# Antibody variants against a SUI1 domain-containing protein

The binder, an antibody Fv, covers a patch of a SUI1 domain-containing protein where an acidic loop lies beside a helix and a basic strand. Much of this surface is charged, with nonpolar side chains and accessible backbone among the charges. All structures and binding outcomes here are computed, and none has been measured.

Target sequence: MKSLEDQLKNLFPDHEPKEVPETEEESTIWMQDDPLICKYEKRKGKPITIIEGYTGADSDFKILAKEIKQLLSVGGSFKNEQIIIQGDYRDKIMQFLKDKGFKVKRVGG

Starting design: VH: QVQLVQSGAEVKKPGASVKVSCKAFGYTFTSYRIHWVRQAPGQGLEWVGWILPETGRTKYAQKFQGRVTMTRDTSISTAYMELSRLRSDDTAVYYCARDVFNVDDERLDVWGQGTMVTVSS VL: DIQMTQSPSSVSASVGDRVTIACRASQDIDNAVNWYQQRPGKAPQLLIYAASKLQSGVPSRFSGSGSGTDFTLTINSLQPEDFATYYCQQTYTASYTFGGGTKLEIK

Here is the predicted structure of the unmutated complex.
Amino acid sequence: MKSLEDQLKNLFPDHEPKEVPETEEESTIWMQDDPLICKYEKRKGKPITIIEGYTGADSDFKILAKEIKQLLSVGGSFKNEQIIIQGDYRDKIMQFLKDKGFKVKRVGG
Amino acid sequence: QVQLVQSGAEVKKPGASVKVSCKAFGYTFTSYRIHWVRQAPGQGLEWVGWILPETGRTKYAQKFQGRVTMTRDTSISTAYMELSRLRSDDTAVYYCARDVFNVDDERLDVWGQGTMVTVSS
Amino acid sequence: DIQMTQSPSSVSASVGDRVTIACRASQDIDNAVNWYQQRPGKAPQLLIYAASKLQSGVPSRFSGSGSGTDFTLTINSLQPEDFATYYCQQTYTASYTFGGGTKLEIK
């Protein structure tokens, strides 16, 4: 398996070596027992995926939104206690959330 | 064949610890959660917790929080449950079970044969 | 915590009978109920999931129904191998909960 350093060189060939990135403090997202809601809507004819029903701190839910956007490499926002993701990604998002330990309920067709 | 094979029966004294193993065969171990469920003699099923083998993430029933530790070794497709500070009312058969990890319909579709743990003075 | 209350705790029946076992959840859990059969000295086996879906390999005389808080398992035309204990289980929350069980005995 290639080392992390080799993988970074392949992605950023013109990159000068930097000081080692600071290790981010491990974020602990509060894991509720009740399910998150994952639903589908169309807005102006475009599919979106919405995650809602988080009962922990908004800061934790925003961290979760960031992780989802990074996972999918897509646009999205956090508004009105909802994570809004461009595209129909219900299956991938639900599996990601379940892998983190959440229960997730699908809504919409 | 998909199967879960557990370690053999254990006899322990109060205050000791026990570690039960559950080896998975015939499927991709890291793709399914492993649950632990116990059953005292003549009693019903009691959920203990689960482990997600890919990450090691766990969830424990409140009753066992602080006394149970679930781990795994993905290189040998084996899950473990350790219960510490044993009491006589921990005497039970301990089962491991595989949770089908699909988007909609979670269920414990494959069970180990059970491991009898007896706690006596 | 979601509590699952099964009734009756035991039932006596004869081969060929129709038996219905009930399970009540302490809150609305949609259809997130599974049913398991446990024969004496054996591990549980999955029968029904998502309230009404029959697990592969399970005889069609078993059926499940319900949603919300009230769920039933029905066994049509009991066979000798059906005398066992039956458990419901909620999977609505991340902390799964079993009912207390219903023992089905030979009359």

Residues are numbered sequentially along each chain. In the starting model, heavy-chain CDR-H3 lies against the target helix around Lys98, and CDR-H2 covers target Asp99 to Gly101. Light-chain CDR-L3 meets target Asp33, Pro35 and Lys103. Each candidate is built from, and compared with, the incumbent, meaning the best design so far.

## The helix face and the acidic loop

The first candidate, heavy-chain Val103Glu with light-chain Thr91Trp, is predicted to bind far worse than the starting design. In the incumbent, the valine rests against target Met94 and the threonine backbone hydrogen-bonds to target Lys103. The candidate yields no reliable pose. A charge on a nonpolar contact and a bulky ring in CDR-L3 are both plausible causes.

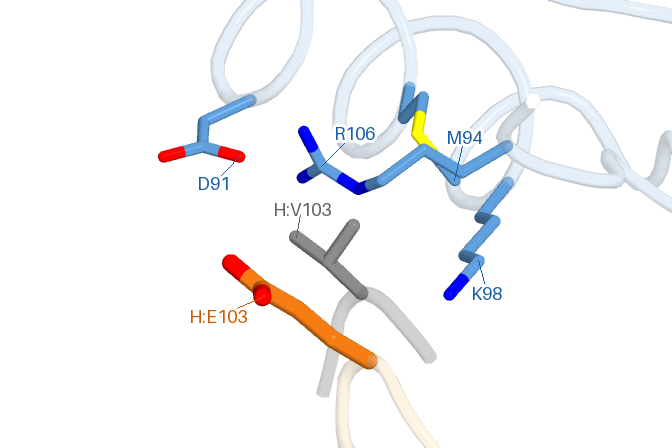
Heavy-chain Val103Glu near target Asp91, Met94, Lys98 and Arg106, with the old side chain gray, the new one orange and target residues blue. The close-ups each come from a single predicted structure, whose polar contacts are dashed; the text follows the consensus of the predictions, so the two can differ.

Heavy-chain Lys59Asn is expected to leave affinity about the same, so the incumbent stays. The lysine forms a salt bridge with target Asp33, which the shorter asparagine hardly reaches, and heavy-chain Leu52 also loses its contact with target Asp99. That salt bridge appears to contribute little.

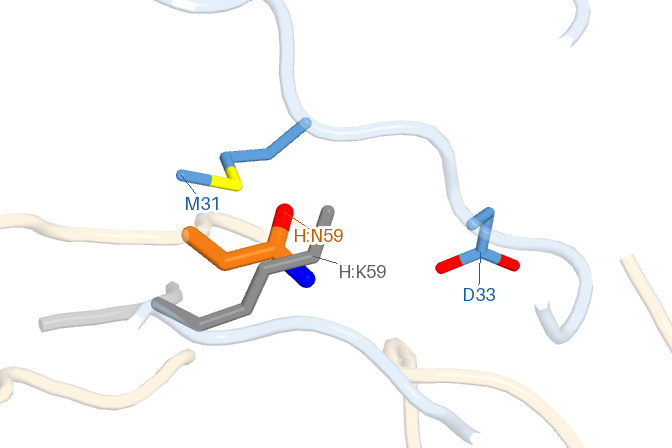
Heavy-chain Lys59Asn beside target Met31 and Asp33.

Light-chain Ala94Pro is predicted to bind much worse. The alanine shares a backbone-to-backbone hydrogen bond with target Asp33, whereas the proline variant cannot be placed with confidence. Proline lacks an amide hydrogen and restricts backbone angles, so it probably disrupts this pairing.

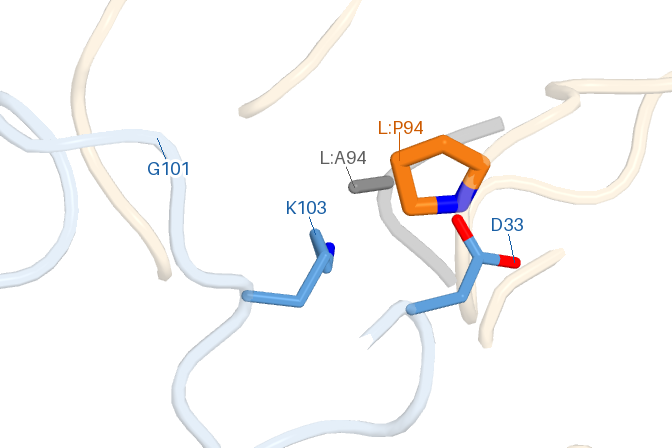
Light-chain Ala94Pro, overlaid on the incumbent's pose, with target Asp33, Gly101 and Lys103.

Combining heavy-chain Phe101Ile with light-chain Thr93Ile is expected to reduce affinity sharply. The phenylalanine lies across target Gln95, Lys98 and Asp99, and the threonine touches and hydrogen-bonds to target Asp33. Isoleucine supplies neither a broad ring nor a hydroxyl, but no dependable pose emerges to show which loss matters.

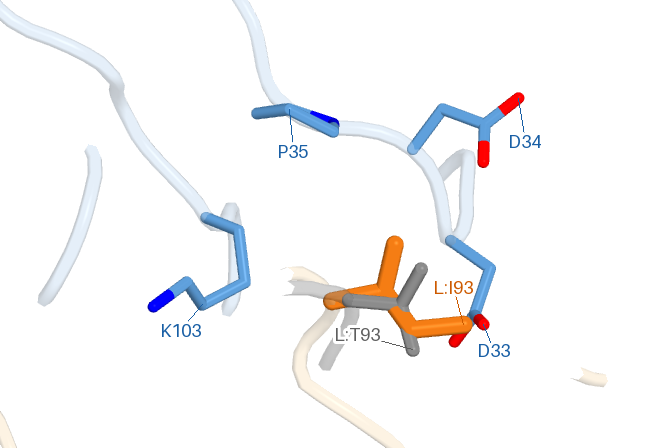
Light-chain Thr93Ile, overlaid on the incumbent's pose, with target Asp33, Asp34, Pro35 and Lys103.

## The helix end and the basic strand

With heavy-chain Leu52Tyr/Thr55Val, the Fv is predicted to bind far worse. The leucine sits against target Asp99, which the threonine only grazes. The new binding mode is uncertain; the larger ring may crowd the helix end, or the loop may miss the threonine hydroxyl.

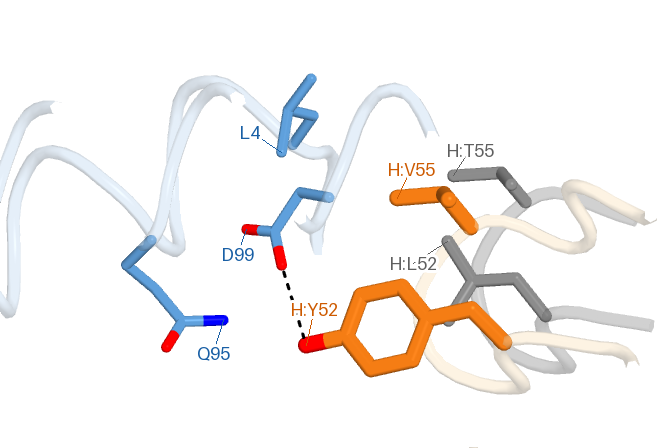
Heavy-chain Leu52Tyr/Thr55Val near target Leu4, Gln95 and Asp99.

Light-chain Asp30Tyr/Thr93Ser is expected to reduce affinity greatly. The aspartate forms a salt bridge with target Lys105 that tyrosine cannot reproduce. Serine keeps a hydroxyl for target Asp33 but offers less packing surface than threonine. The model settles on no trustworthy pose, and either change could be responsible.

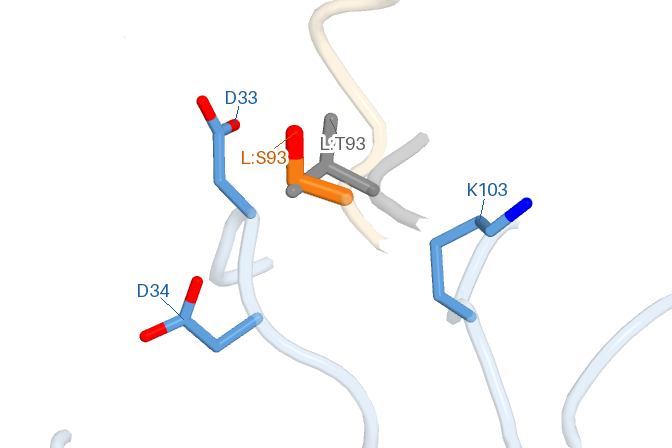
Light-chain Thr93Ser beside target Asp33, Asp34 and Lys103.

Light-chain Ala94Ile/Tyr96Glu is predicted to bind far better and becomes the incumbent. Isoleucine keeps the backbone pairing with target Asp33, adds another hydrogen bond to it through its backbone, and packs against target Met31 and Asp33. Glutamate replaces a tyrosine that had no stable contact and forms a salt bridge with target Lys103. Both packing and charge pairing may contribute.

The pose also shifts. Heavy-chain Arg57 and Lys59 now bond to the backbone of target Ile29 and Met31, respectively, while heavy-chain Arg33 comes near the like charge of target Lys103. Target Asp33 loses its salt bridge to heavy-chain Lys59 and its hydrogen bond to light-chain Thr93, and heavy-chain Leu52 leaves target Asp99.

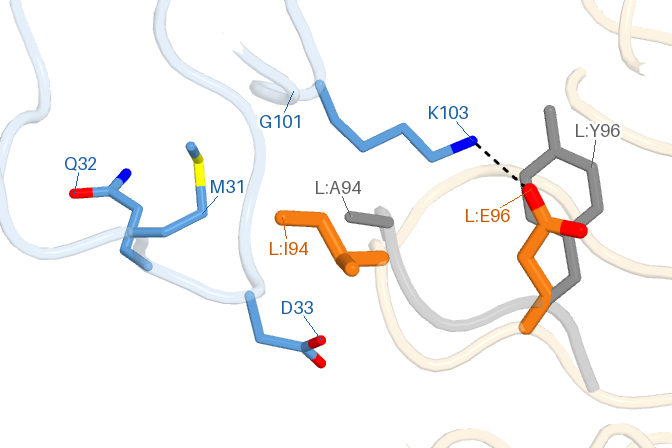
Light-chain Ala94Ile/Tyr96Glu with target Met31, Gln32, Asp33, Gly101 and Lys103.

## Around target Lys98

Heavy-chain Asn102Thr is expected to enhance affinity and is carried forward. Both residues bond to target Lys98 through their backbone, so the direct contact does not explain the gain. Elsewhere, the backbone of heavy-chain Asp105 gains a bond to that lysine, heavy-chain Arg33 is no longer near target Lys103, and heavy-chain Arg57 loses its bond to the backbone of target Lys100. The branched threonine may favor a better loop shape.

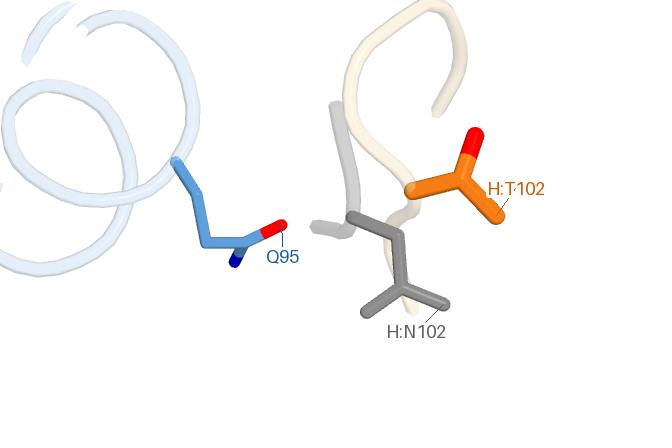
Heavy-chain Asn102Thr near target Gln95.

The candidate carrying heavy-chain Arg33Tyr is predicted to bind much worse. The arginine only brushes target Lys98 and Gly101, yet the tyrosine variant has no reliable pose. Such light contacts do not account for the loss; the arginine may help organize the neighboring loops.

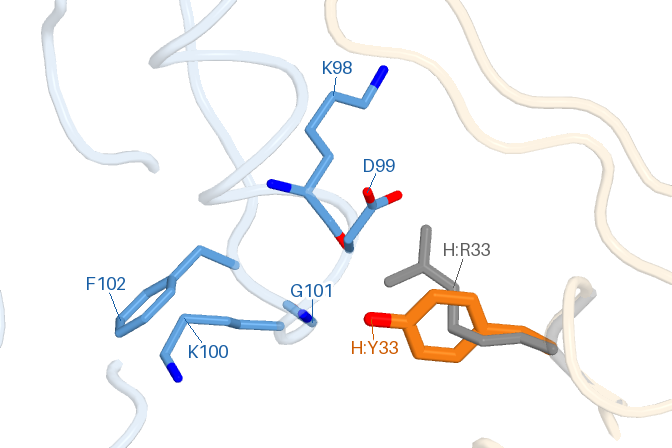
Heavy-chain Arg33Tyr, overlaid on the incumbent's pose, with target Lys98 through Phe102.

Heavy-chain Arg33Phe/Phe101Gln is expected to reduce affinity steeply. It puts another ring in place of the lightly contacting arginine and removes the ring that rests on target Lys98, leaving the pose unresolved. Given the tyrosine result, the arginine change might be enough, so the cost of glutamine is unknown.

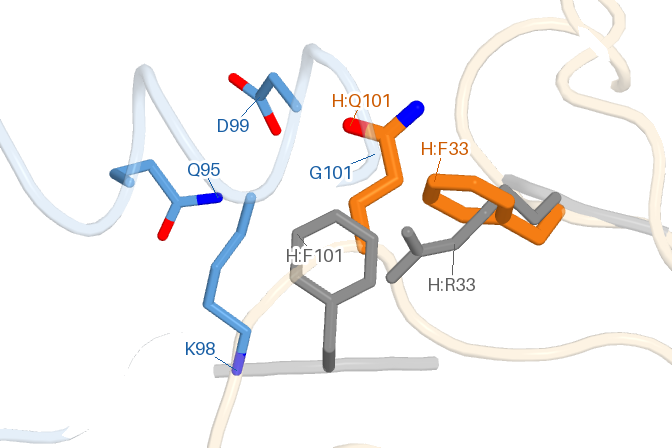
Heavy-chain Arg33Phe/Phe101Gln, overlaid on the incumbent's pose, with target Gln95, Lys98, Asp99 and Gly101.

## The heavy chain across the loop and helix

Heavy-chain Leu52Lys/Lys59Trp is predicted to bind better and takes over as the incumbent. Position 52 trades packing against target Lys100 for a hydrogen bond to the backbone of target Asp99. Position 59 gives up a bond to the backbone of target Met31 and instead spreads an indole ring over target Met31, Gln32 and Asp33. In the shifted pose, heavy-chain Arg33 bonds to the backbone of target Lys98 and heavy-chain Phe101 regains target Asp99, while heavy-chain Glu106 stops packing against target Lys103.

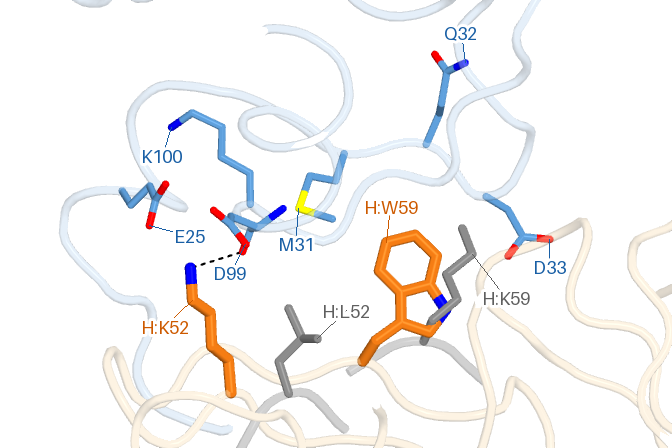
Heavy-chain Leu52Lys/Lys59Trp with target Met31, Gln32, Asp33, Asp99 and Lys100.

Predicted binding is essentially unchanged by heavy-chain Lys52Ile, and the lysine is retained. Isoleucine loses the hydrogen bond and merely skims target Asp99 to Gly101, and heavy-chain Phe101 slips off target Asp99. This tolerance suggests that the preceding gain owes more to the tryptophan, although that change is never tested alone.

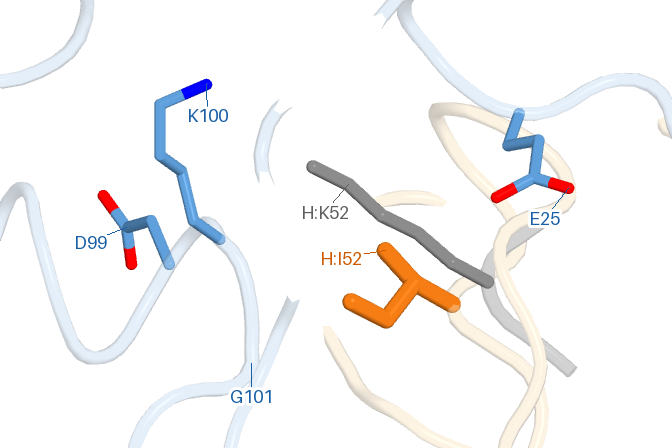
Heavy-chain Lys52Ile near target Glu25, Asp99, Lys100 and Gly101.

Heavy-chain Val103Asn/Asp105Asn is predicted to bind far worse. The valine nestles against target Asp91, Met94 and Gln95; asparagine keeps part of that packing and adds hydrogen bonds to target Asp91, Gln95 and Lys98. However, the pose moves, position 105 loses its backbone bond to target Lys98, and heavy-chain Asp104 loses its salt bridge with target Arg106. The new bonds apparently do not repay these losses or the cost of stripping water from an amide.

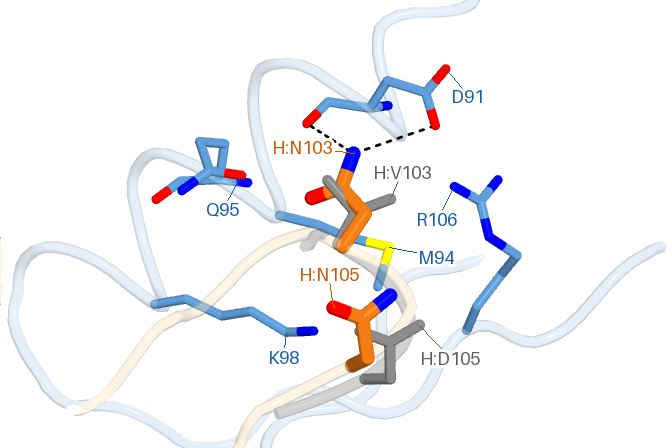
Heavy-chain Val103Asn/Asp105Asn with target Asp91, Met94, Gln95, Lys98 and Arg106.

Heavy-chain Arg33Ile/Trp59Lys is expected to reduce affinity by a wide margin. Isoleucine loses the arginine's bond to the backbone of target Lys98 and scarcely meets target Gly101. Lysine recovers its bond to the backbone of target Met31 but forfeits the tryptophan's broad packing. Both losses plausibly count.

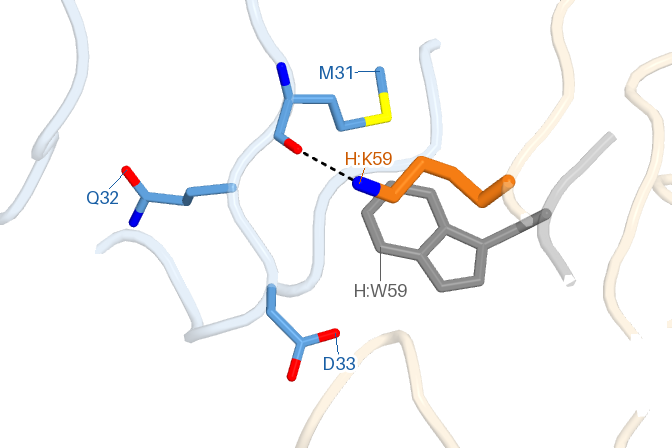
Heavy-chain Trp59Lys beside target Met31, Gln32 and Asp33.

With heavy-chain Arg57Tyr, the candidate is predicted to bind much worse. The arginine lies against target Met31, and the tyrosine variant cannot be positioned reliably. A flexible, positive side chain may suit this acidic region better than a rigid ring, though the contacts do not establish that.

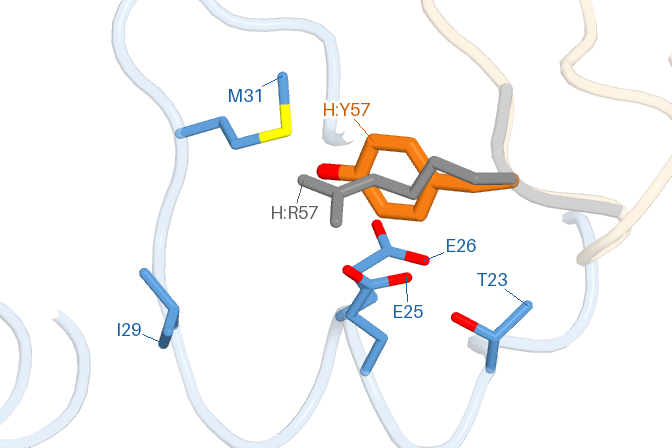
Heavy-chain Arg57Tyr, overlaid on the incumbent's pose, with target Thr23, Glu25, Glu26, Ile29 and Met31.

## The whole interface

The best design carries light-chain Ala94Ile/Tyr96Glu and heavy-chain Leu52Lys/Lys59Trp/Asn102Thr. It is predicted to bind far better than the start, and its interface is modelled with confidence.

Final design: VH: QVQLVQSGAEVKKPGASVKVSCKAFGYTFTSYRIHWVRQAPGQGLEWVGWIKPETGRTWYAQKFQGRVTMTRDTSISTAYMELSRLRSDDTAVYYCARDVFTVDDERLDVWGQGTMVTVSS VL: DIQMTQSPSSVSASVGDRVTIACRASQDIDNAVNWYQQRPGKAPQLLIYAASKLQSGVPSRFSGSGSGTDFTLTINSLQPEDFATYYCQQTYTISETFGGGTKLEIK

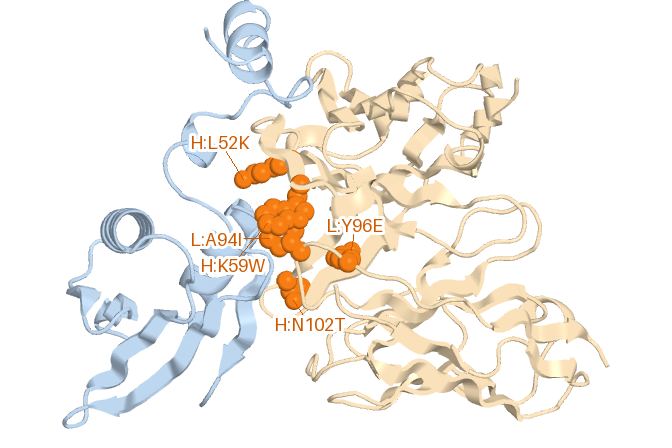
The final complex, with the target pale blue, the binder pale orange and side chains that differ from the start as orange spheres.

On the target's Met31 to Asp33 loop, the predictions favor backbone hydrogen bonds combined with nonpolar packing, as supplied by light-chain Ile94 and heavy-chain Trp59. Along the basic strand they favor acidic partners: light-chain Glu96 for target Lys103, light-chain Asp30 for target Lys105, and heavy-chain Asp104 for target Arg106. On the helix, the favored design has aromatic heavy-chain Phe101 and small, nonpolar Val103, with Thr102 between them and backbone bonds to target Lys98. Apart from Thr102, these preferences rest on paired changes or modelled contacts.

The predictions also favor keeping arginine at heavy-chain positions 33 and 57, while position 52 accepts lysine or isoleucine. They disfavor tyrosine in place of either arginine, proline at light-chain position 94 and, less certainly, polar side chains at heavy-chain position 103.